Shaping a nanobody against a VRR-NUC domain protein

The starting design was a 118-residue nanobody, modelled against a largely helical face of its target, a VRR-NUC domain-containing protein. Every structure and outcome described here was computed, and none rests on a binding measurement.

Target sequence: MREKFIEKKLVSAVKKQGGLCPKFATPGFDGMPDRIILMPKGRIAFAELKAKGKKPRPLQLSRHRLLRNLGFKVYVIDDAMQIGGVLDDI

Starting nanobody: QVQLVESGGGLVQPGGSLRLSCAASGFTFDFYSMTWVRQAPGKGPEWIAVIYYDGYTERTDSTKGRFTISRDNAKNTLYLQMTSLKPEDTALYYCAKDGGSRSGLAYRGPGTQVTVSS

Computed backbone of the complex, before any changes:
């Protein structure tokens, strides 16, 4: 399962539930998650997209820890079947 | 609360066909992917097929194209059309919300038994 397929499924699922899922660009601050998920009622999380069975790089794991320490939810998604549960959890 | 109830199982001869149904309630059915899983006696669960909320499907190679997953969002119902049934297809078949066991699930039905025997 390719990362691009998961990305397309995530964006469409978020839109179907009334949210926004833009790319999260951080020039000069590498390793941040690929996308921010913005759901109705002010629910927010970050998503790291990976091809099936691939893990985040060490810099990405460090960024995930920083975001979680600030109180944000961060999800690593490597299977499109995870998406429904992720959106429920946000 | 999420409820899933499977039906359509039974005893069938090799080469036969069955259509399984899964009636869903307690959630917005068309927001979620739905999955069929089977479990044969003494074996672990085996993923069969998924249909995504947008209608895209994937299925296991192990059934060699004999099983087709579909959904009717107006009836909140998931289907599995099984053809050319073999004794090795004998199992408890159940549906799941999202990816079933892959999503860390608590949301599956009790299952419907399919027995393929002469």
């Amino acid at each position: 399962m390719r990362e691009k397929f998961i990305e397309k499924k995530l964006v469409s699922a978020v839109k179907k539930q009334g949210g926004l899922c833009p790319k999260f660009a951080t020039p000069g601050f590498d390793g941040m998650p690929d996308r921010i998920i913005l759901m109705p009622k002010g629910r927010i999380a970050f998503a790291e997209l990976k091809a099936k069975g691939k893990k985040p790089r060490p810099l990405q794991l460090s960024r995930h820890r920083l975001l979680r320490n600030l109180g944000f939810k961060v999800y690593v998604i490597d299977d499109a079947m995870q998406i429904g549960g992720v959106l429920d959890d946000i | 609360q999420v409820q899933l109830v499977e039906s359509g199982g039974g005893l069938v001869q090799p080469g036969g066909s069955l259509r399984l149904s899964c009636a869903a309630s307690g959630f917005t059915f068309d927001f979620y992917s739905m999955t069929w899983v089977r479990q044969a006696p003494g074996k672990g669960p085996e993923w069969i097929a998924v249909i995504y909320y947008d209608g895209y499907t994937e299925r296991t190679d192990s059934t060699k194209g004999r099983f087709t997953i579909s959904r009717d969002n107006a009836k909140n119902t998931l289907y599995l059309q099984m053809t050319s049934l073999k004794p090795e297809d004998t199992a408890l078949y159940y549906c799941a919300k999202d990816g079933g066991s892959r999503s860390g699930l608590a949301y599956r039905g009790p299952g419907t038994q399919v027995t393929v025997s002469s």

Residues are numbered sequentially along each chain, not by an antibody scheme. The nanobody's first two binding loops, CDR1 and CDR2, lay along the helix bearing the target's Phe5, Lys9, Ser12, Ala13, Lys16 and Gln17. On a second stretch of the target, Met81 met the binder's Trp47, Val50 and Tyr52, and Asp88 paired with the binder's Tyr32 and Lys97. Arg102, in the binder's CDR3, formed a salt bridge to the target's Asp79. Each candidate made one swap in the current lead, initially this design, and was judged against it.

The first candidate changed Tyr53 to His in CDR2. The tyrosine rested against the target's Lys9 and Ala13 and hydrogen-bonded to Ser12 and the Lys9 backbone. The candidate came out far behind in the prediction. It could not be placed reliably on the target, so no contacts explain why histidine fared poorly in this setting.

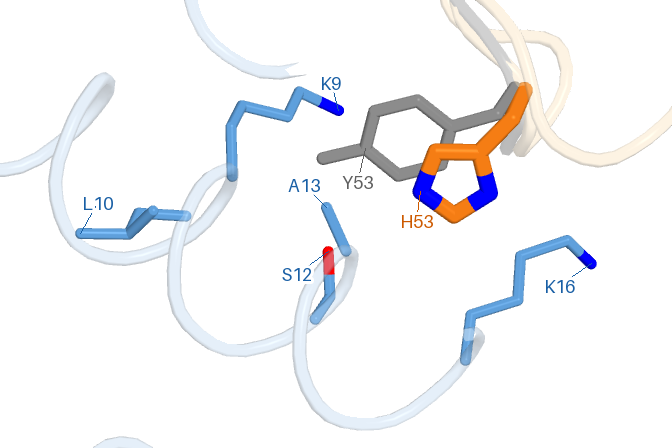
Tyr53 to His overlaid on the earlier pose, with the old side chain gray, the new one orange, and the target's Lys9, Leu10, Ser12, Ala13 and Lys16 blue. The close-ups each come from a single predicted structure, whose polar contacts are dashed; the discussion ignores those that don't recur across predictions.

In CDR1, Phe31 to Asn replaced a ring that leaned on the target's Lys16 and Gln17. This design ranked worse, and its position on the target was uncertain. A small amide probably covers the carbon portions of those side chains less well than a phenyl ring does.

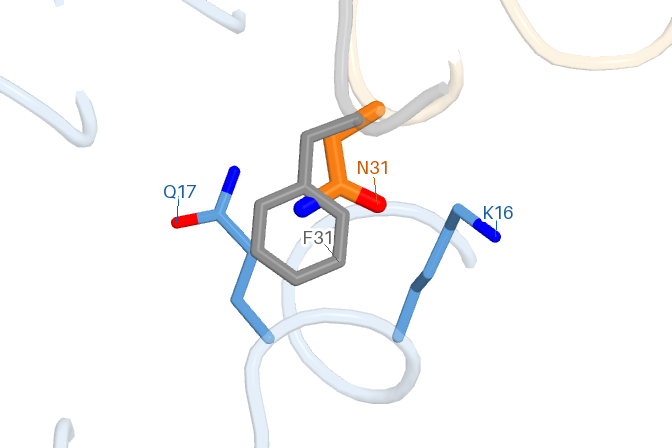
Phe31 to Asn beside the target's Lys16 and Gln17.

Asp98 to Ala removed a CDR3 carboxylate that touched the target's Gly84 and sat near the like charge of its Asp88. The calculation strongly disfavored the swap and gave no dependable binding geometry. Any relief from repulsion was apparently outweighed by something else the aspartate supplied.

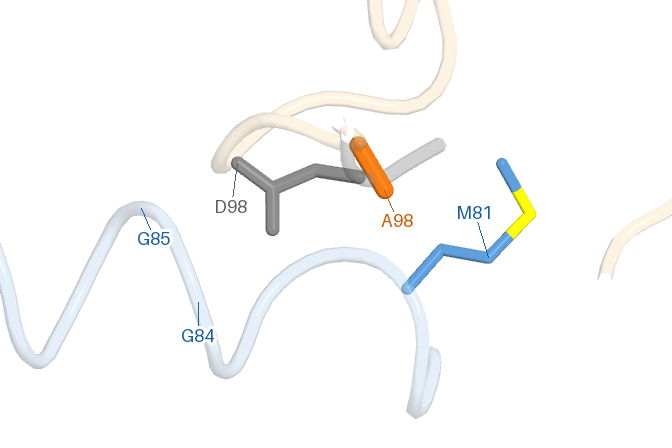
Asp98 to Ala near the target's Met81, Gly84 and Gly85.

Tyr53 to Ala put a methyl group in place of the side chain spanning the target's Lys9, Ser12 and Ala13. The result was a much poorer predicted binder with no settled placement. Alanine has little reach and no side-chain hydrogen bonding, which likely left this part of the helix unengaged.

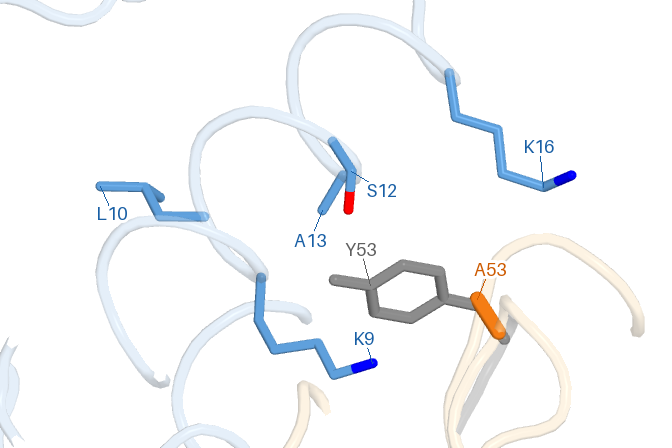
Tyr53 to Ala overlaid on the earlier pose, with the target's Lys9, Ser12, Ala13 and Lys16.

Phe31 to Arg brought a positive charge to the position that lay against the target's Lys16 and Gln17. It ranked far worse, and no trustworthy complex emerged. Losing the ring may have been compounded by repulsion from the target's lysine.

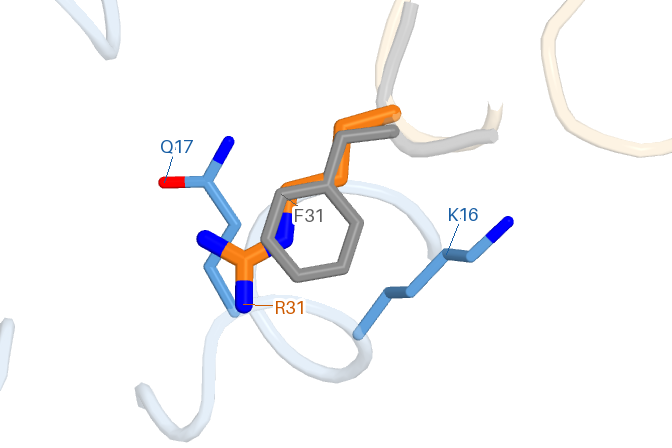
Phe31 to Arg next to the target's Lys16 and Gln17.

One position earlier in CDR1, Asp30 to Leu exchanged an acid in contact with the target's Lys16 for a hydrophobic side chain. The modelled interface deteriorated sharply, leaving the binding arrangement unresolved. A negative charge plausibly suits the neighborhood of that lysine better than a hydrocarbon does.

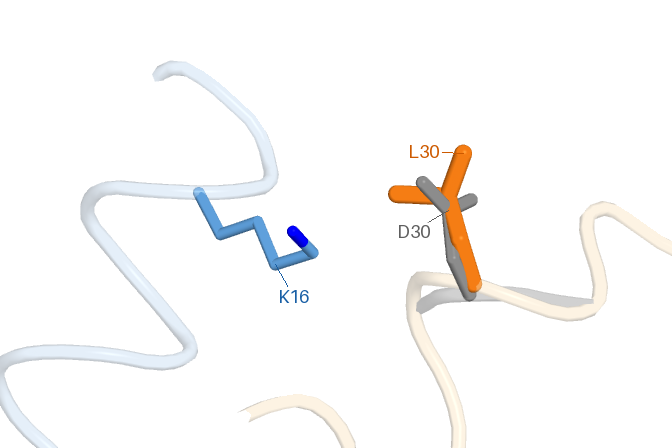
Asp30 to Leu overlaid on the earlier pose, beside the target's Lys16.

Phe31 to Ile kept a hydrophobic residue where the ring had met the target's Lys16 and Gln17. This candidate fell far behind in the prediction and lacked a reliable pose. Hydrophobicity alone seemed insufficient, perhaps because branched isoleucine cannot offer the broad, flat face of phenylalanine.

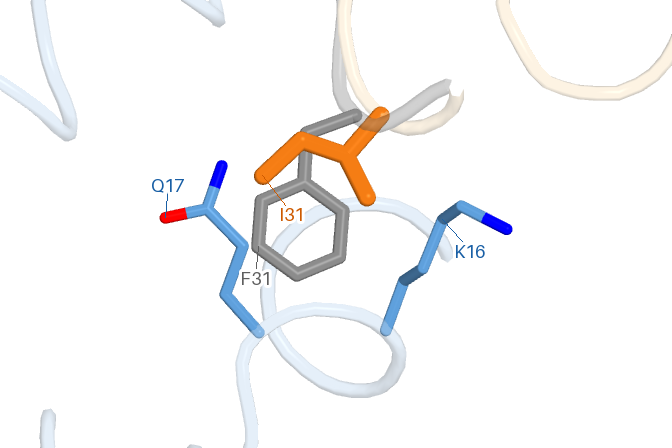
Phe31 to Ile overlaid on the earlier pose, with the target's Lys16 and Gln17.

Asp98 to Ile placed a bulky nonpolar group where the acid had sat against the target's Gly84, close to Asp88. It was heavily disfavored by the calculation, with no clear docking. Glycine lets a partner come very near a helix backbone, and isoleucine may fit such a spot poorly, though bulk would not explain the alanine result.

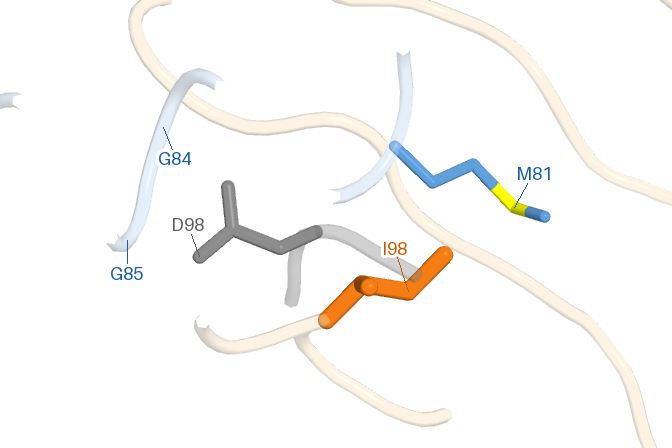
Asp98 to Ile facing the target's Met81, Gly84 and Gly85.

With Asp98 to Gln, the residue beside the target's Gly84 and Asp88 stayed polar but became neutral and longer. The design ranked much worse. Its contacts could not be read with confidence, but polarity by itself did not appear to replace the aspartate.

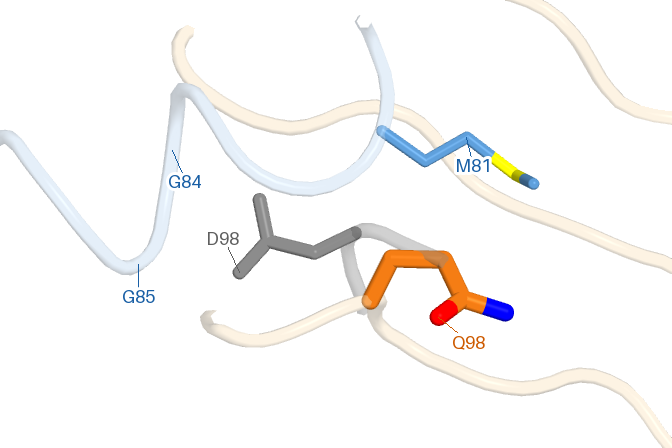
Asp98 to Gln alongside the target's Met81, Gly84 and Gly85.

Asp98 to Asn preserved the approximate shape that touched the target's Gly84 while removing the charge near Asp88. This made a far poorer predicted binder, whose placement was in doubt. So close a substitution suggests that the carboxylate itself mattered, although the original contacts do not show why.

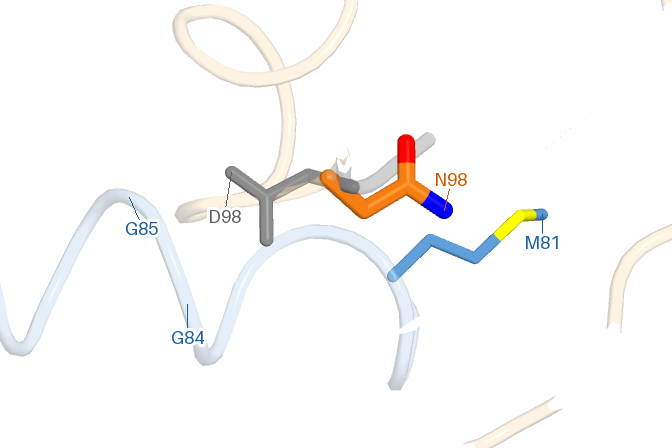
Asp98 to Asn overlaid on the earlier pose, near the target's Met81, Gly84 and Gly85.

Phe31 to Asp traded the ring on the target's Lys16 and Gln17 for a short acid. The modelled interface deteriorated greatly, and no well-defined complex remained. A charge complementary to the lysine apparently could not make up for lost aromatic packing.

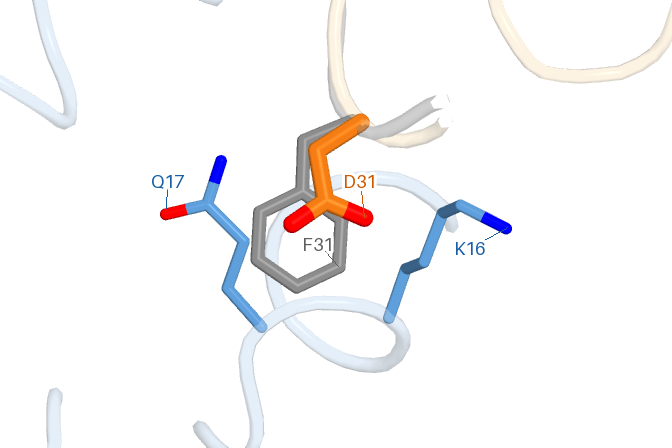
Phe31 to Asp overlaid on the earlier pose, by the target's Lys16 and Gln17.

Asp98 to Thr set a small, branched alcohol in place of the acid by the target's Gly84 and Asp88. It came out far behind in the prediction, without a credible pose. Since chemically varied replacements all fared badly, the aspartate may have helped hold CDR3 in shape.

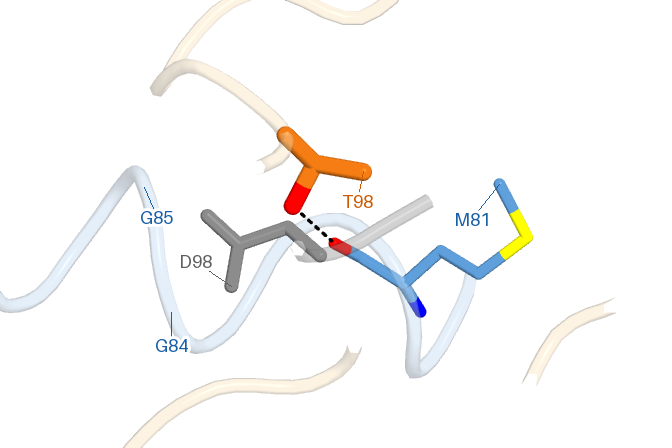
Asp98 to Thr with the target's Met81, Gly84 and Gly85.

In CDR2, Asp54 to Glu lengthened an acid that formed a salt bridge with the target's Lys9. The calculation strongly disfavored it and could not position the nanobody with any certainty. Because the charge was unchanged, the extra length or flexibility was the likely problem. The starting design was still the current lead.

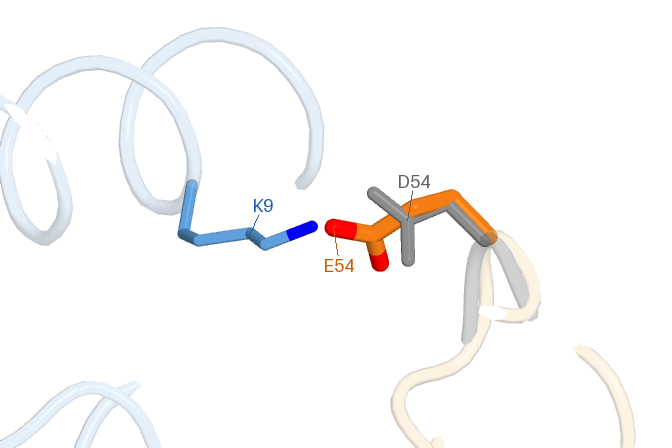
Asp54 to Glu overlaid on the earlier pose, beside the target's Lys9.

Nearby, Tyr56 to Asp replaced a CDR2 ring that lay on the target's Phe5 and Lys9. This candidate ranked far better and became the current lead. Asp56 gave up Phe5 but stayed against Lys9 and formed a salt bridge with it, while the binder's Tyr53 gained a hydrogen bond to the backbone of the target's Ala13. Pairing the lysine with another acid was probably worth more than the aromatic contact, and may have seated the loop better.

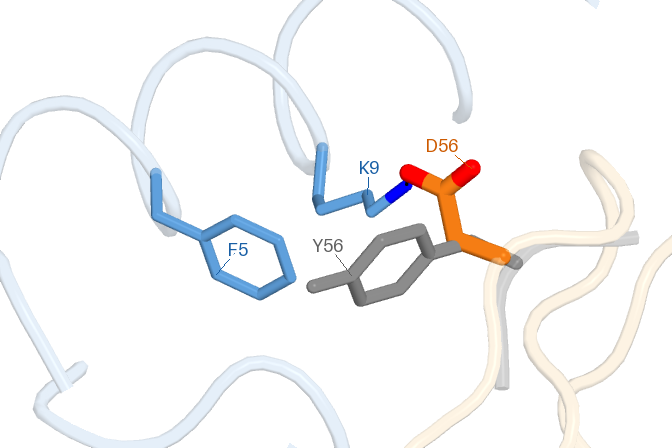
Tyr56 to Asp near the target's Phe5 and Lys9.

With Asp56 carried forward, Ala106 to Glu added a charge at a CDR3 position that had no persistent contact with the target. The design was a poorer predicted binder. Glutamate found no lasting partner on the target either, so the contacts leave the decline unexplained.

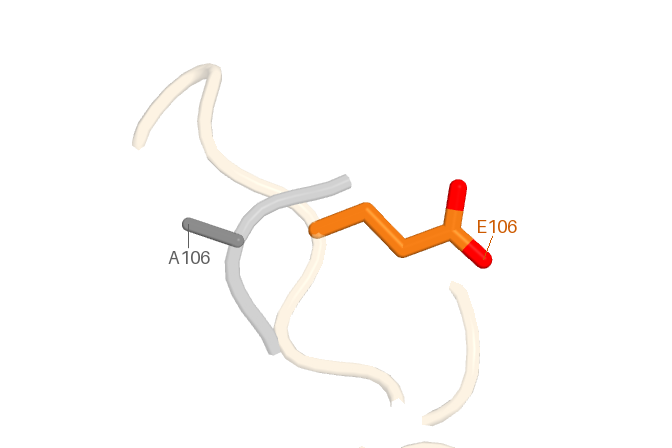
Ala106 to Glu, with the old binder overlaid on the new pose and no target residue near enough to draw.

Tyr52 to Glu put an acid in place of a CDR2 ring that, in the current lead, nestled against the target's Phe5, Lys9 and Ala80. It ranked far worse and had no convincing placement. Despite the nearby lysine, this spot is largely nonpolar, and a carboxylate probably sacrificed packing while being costly to bury.

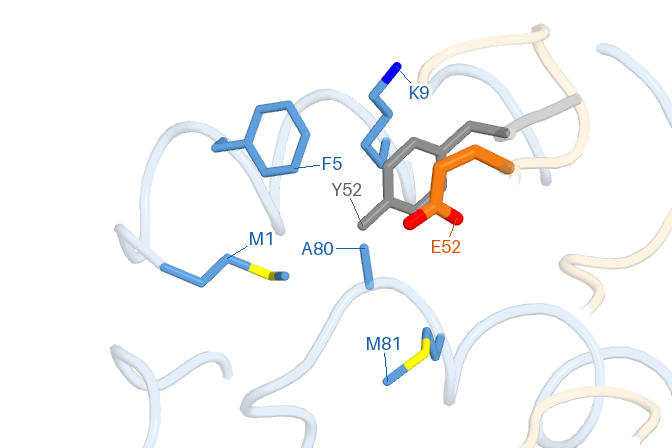
Tyr52 to Glu among the target's Met1, Phe5, Lys9, Ala80 and Met81.

Tyr53 to His was then made in the design carrying Asp56. Here the tyrosine touched the target's Lys9, Ser12 and Ala13, hydrogen-bonding to Ser12 and to the backbones of Lys9 and Ala13. The candidate came out ahead in the prediction and became the current lead.

Histidine kept those hydrogen bonds and still rested on Lys9 and Ala13. Both it and the binder's Asp30 gained a backbone hydrogen bond to the target's Lys16, while the binder's Asp98 no longer touched Gly84 or sat close to Asp88 on the target. The same swap had ranked far worse in the starting design, which differed only at position 56. Perhaps the smaller ring allowed a closer fit only once Asp56 anchored the loop.

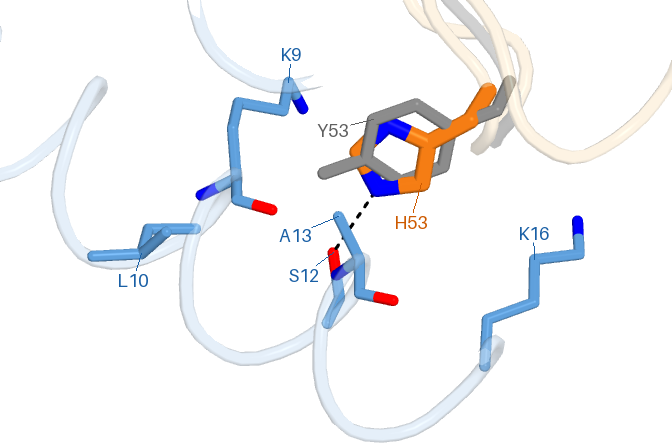
Tyr53 to His against the target's Lys9, Leu10, Ser12, Ala13 and Lys16.

His53 to Asn substituted a small amide for the ring that engaged the target's Lys9, Ser12 and Ala13. The modelled interface deteriorated severely. Asn53 retained only the backbone hydrogen bond to the target's Lys16, and the binder's Asp30 lost the packing and salt bridge it had with that lysine. Elsewhere, the binder's Trp47 met the target's Met81, and Asp98 returned to the target's Gly84 and Asp88. Asparagine seemed too small to reach the helix as a ring could, which may have let the nanobody shift.

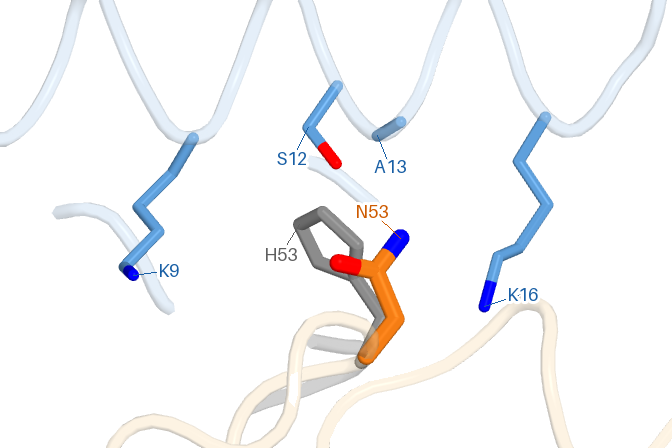
His53 to Asn with the target's Lys9, Ser12, Ala13 and Lys16.

Tyr52 to Phe removed the hydroxyl from the ring lying against the target's Phe5, Lys9 and Ala80. The two designs ranked about level, and the current lead kept its tyrosine. Phenylalanine held the same contacts and added the target's Met81, while the binder's Asp98 again touched the target's Gly84 near Asp88. The ring therefore appeared to matter much more than its hydroxyl.

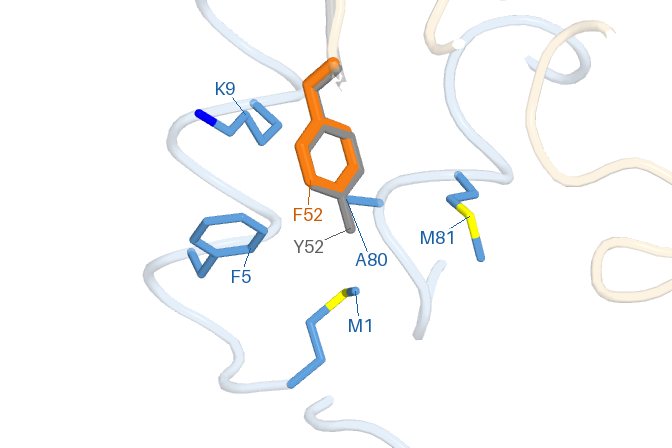
Tyr52 to Phe surrounded by the target's Met1, Phe5, Lys9, Ala80 and Met81.

The best design overall carried two swaps, Tyr56 to Asp and Tyr53 to His. It ranked far better than the starting nanobody, and its interface was predicted with confidence.

Final nanobody: QVQLVESGGGLVQPGGSLRLSCAASGFTFDFYSMTWVRQAPGKGPEWIAVIYHDGDTERTDSTKGRFTISRDNAKNTLYLQMTSLKPEDTALYYCAKDGGSRSGLAYRGPGTQVTVSS

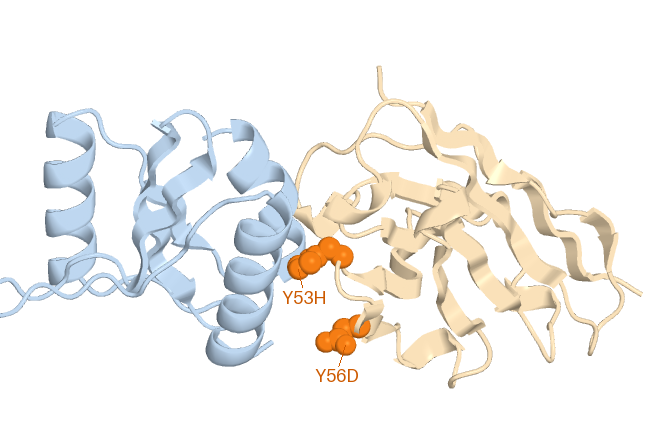
The whole final complex, with the target pale blue, the binder pale orange, and the changed side chains, His53 and Asp56, as orange spheres.

Against this target, the predictions favored a CDR2 built around the target's Lys9. That meant short acids at binder positions 54 and 56 for salt bridges, and an aromatic ring at 52, either Tyr or Phe, against the target's Phe5, Lys9 and Ala80. At binder position 53 they favored a ring able to hydrogen-bond to the target's Ser12 and helix backbone, with histidine ahead of tyrosine only when Asp56 was present.

Around the target's Lys16 and Gln17, the calculation preferred an acid at binder position 30 and phenylalanine at 31. On the other stretch, the final model placed the binder's Tyr32 and Lys97 at the target's Asp88, and the binder's Val50 and Arg102 on its partner's Met81, though no swap tested those positions.

The predictions argued against removing the rings at binder positions 31, 52 and 53, lengthening Asp54, making Asp30 hydrophobic, or putting glutamate at 106. They also favored keeping Asp98 despite its apparent charge conflict, although its replacements were tried only in the starting design. A nearby target lysine was not reason enough to trade a ring for an acid: that exchange improved the modelled interface at 56 and badly damaged it at 31 and 52.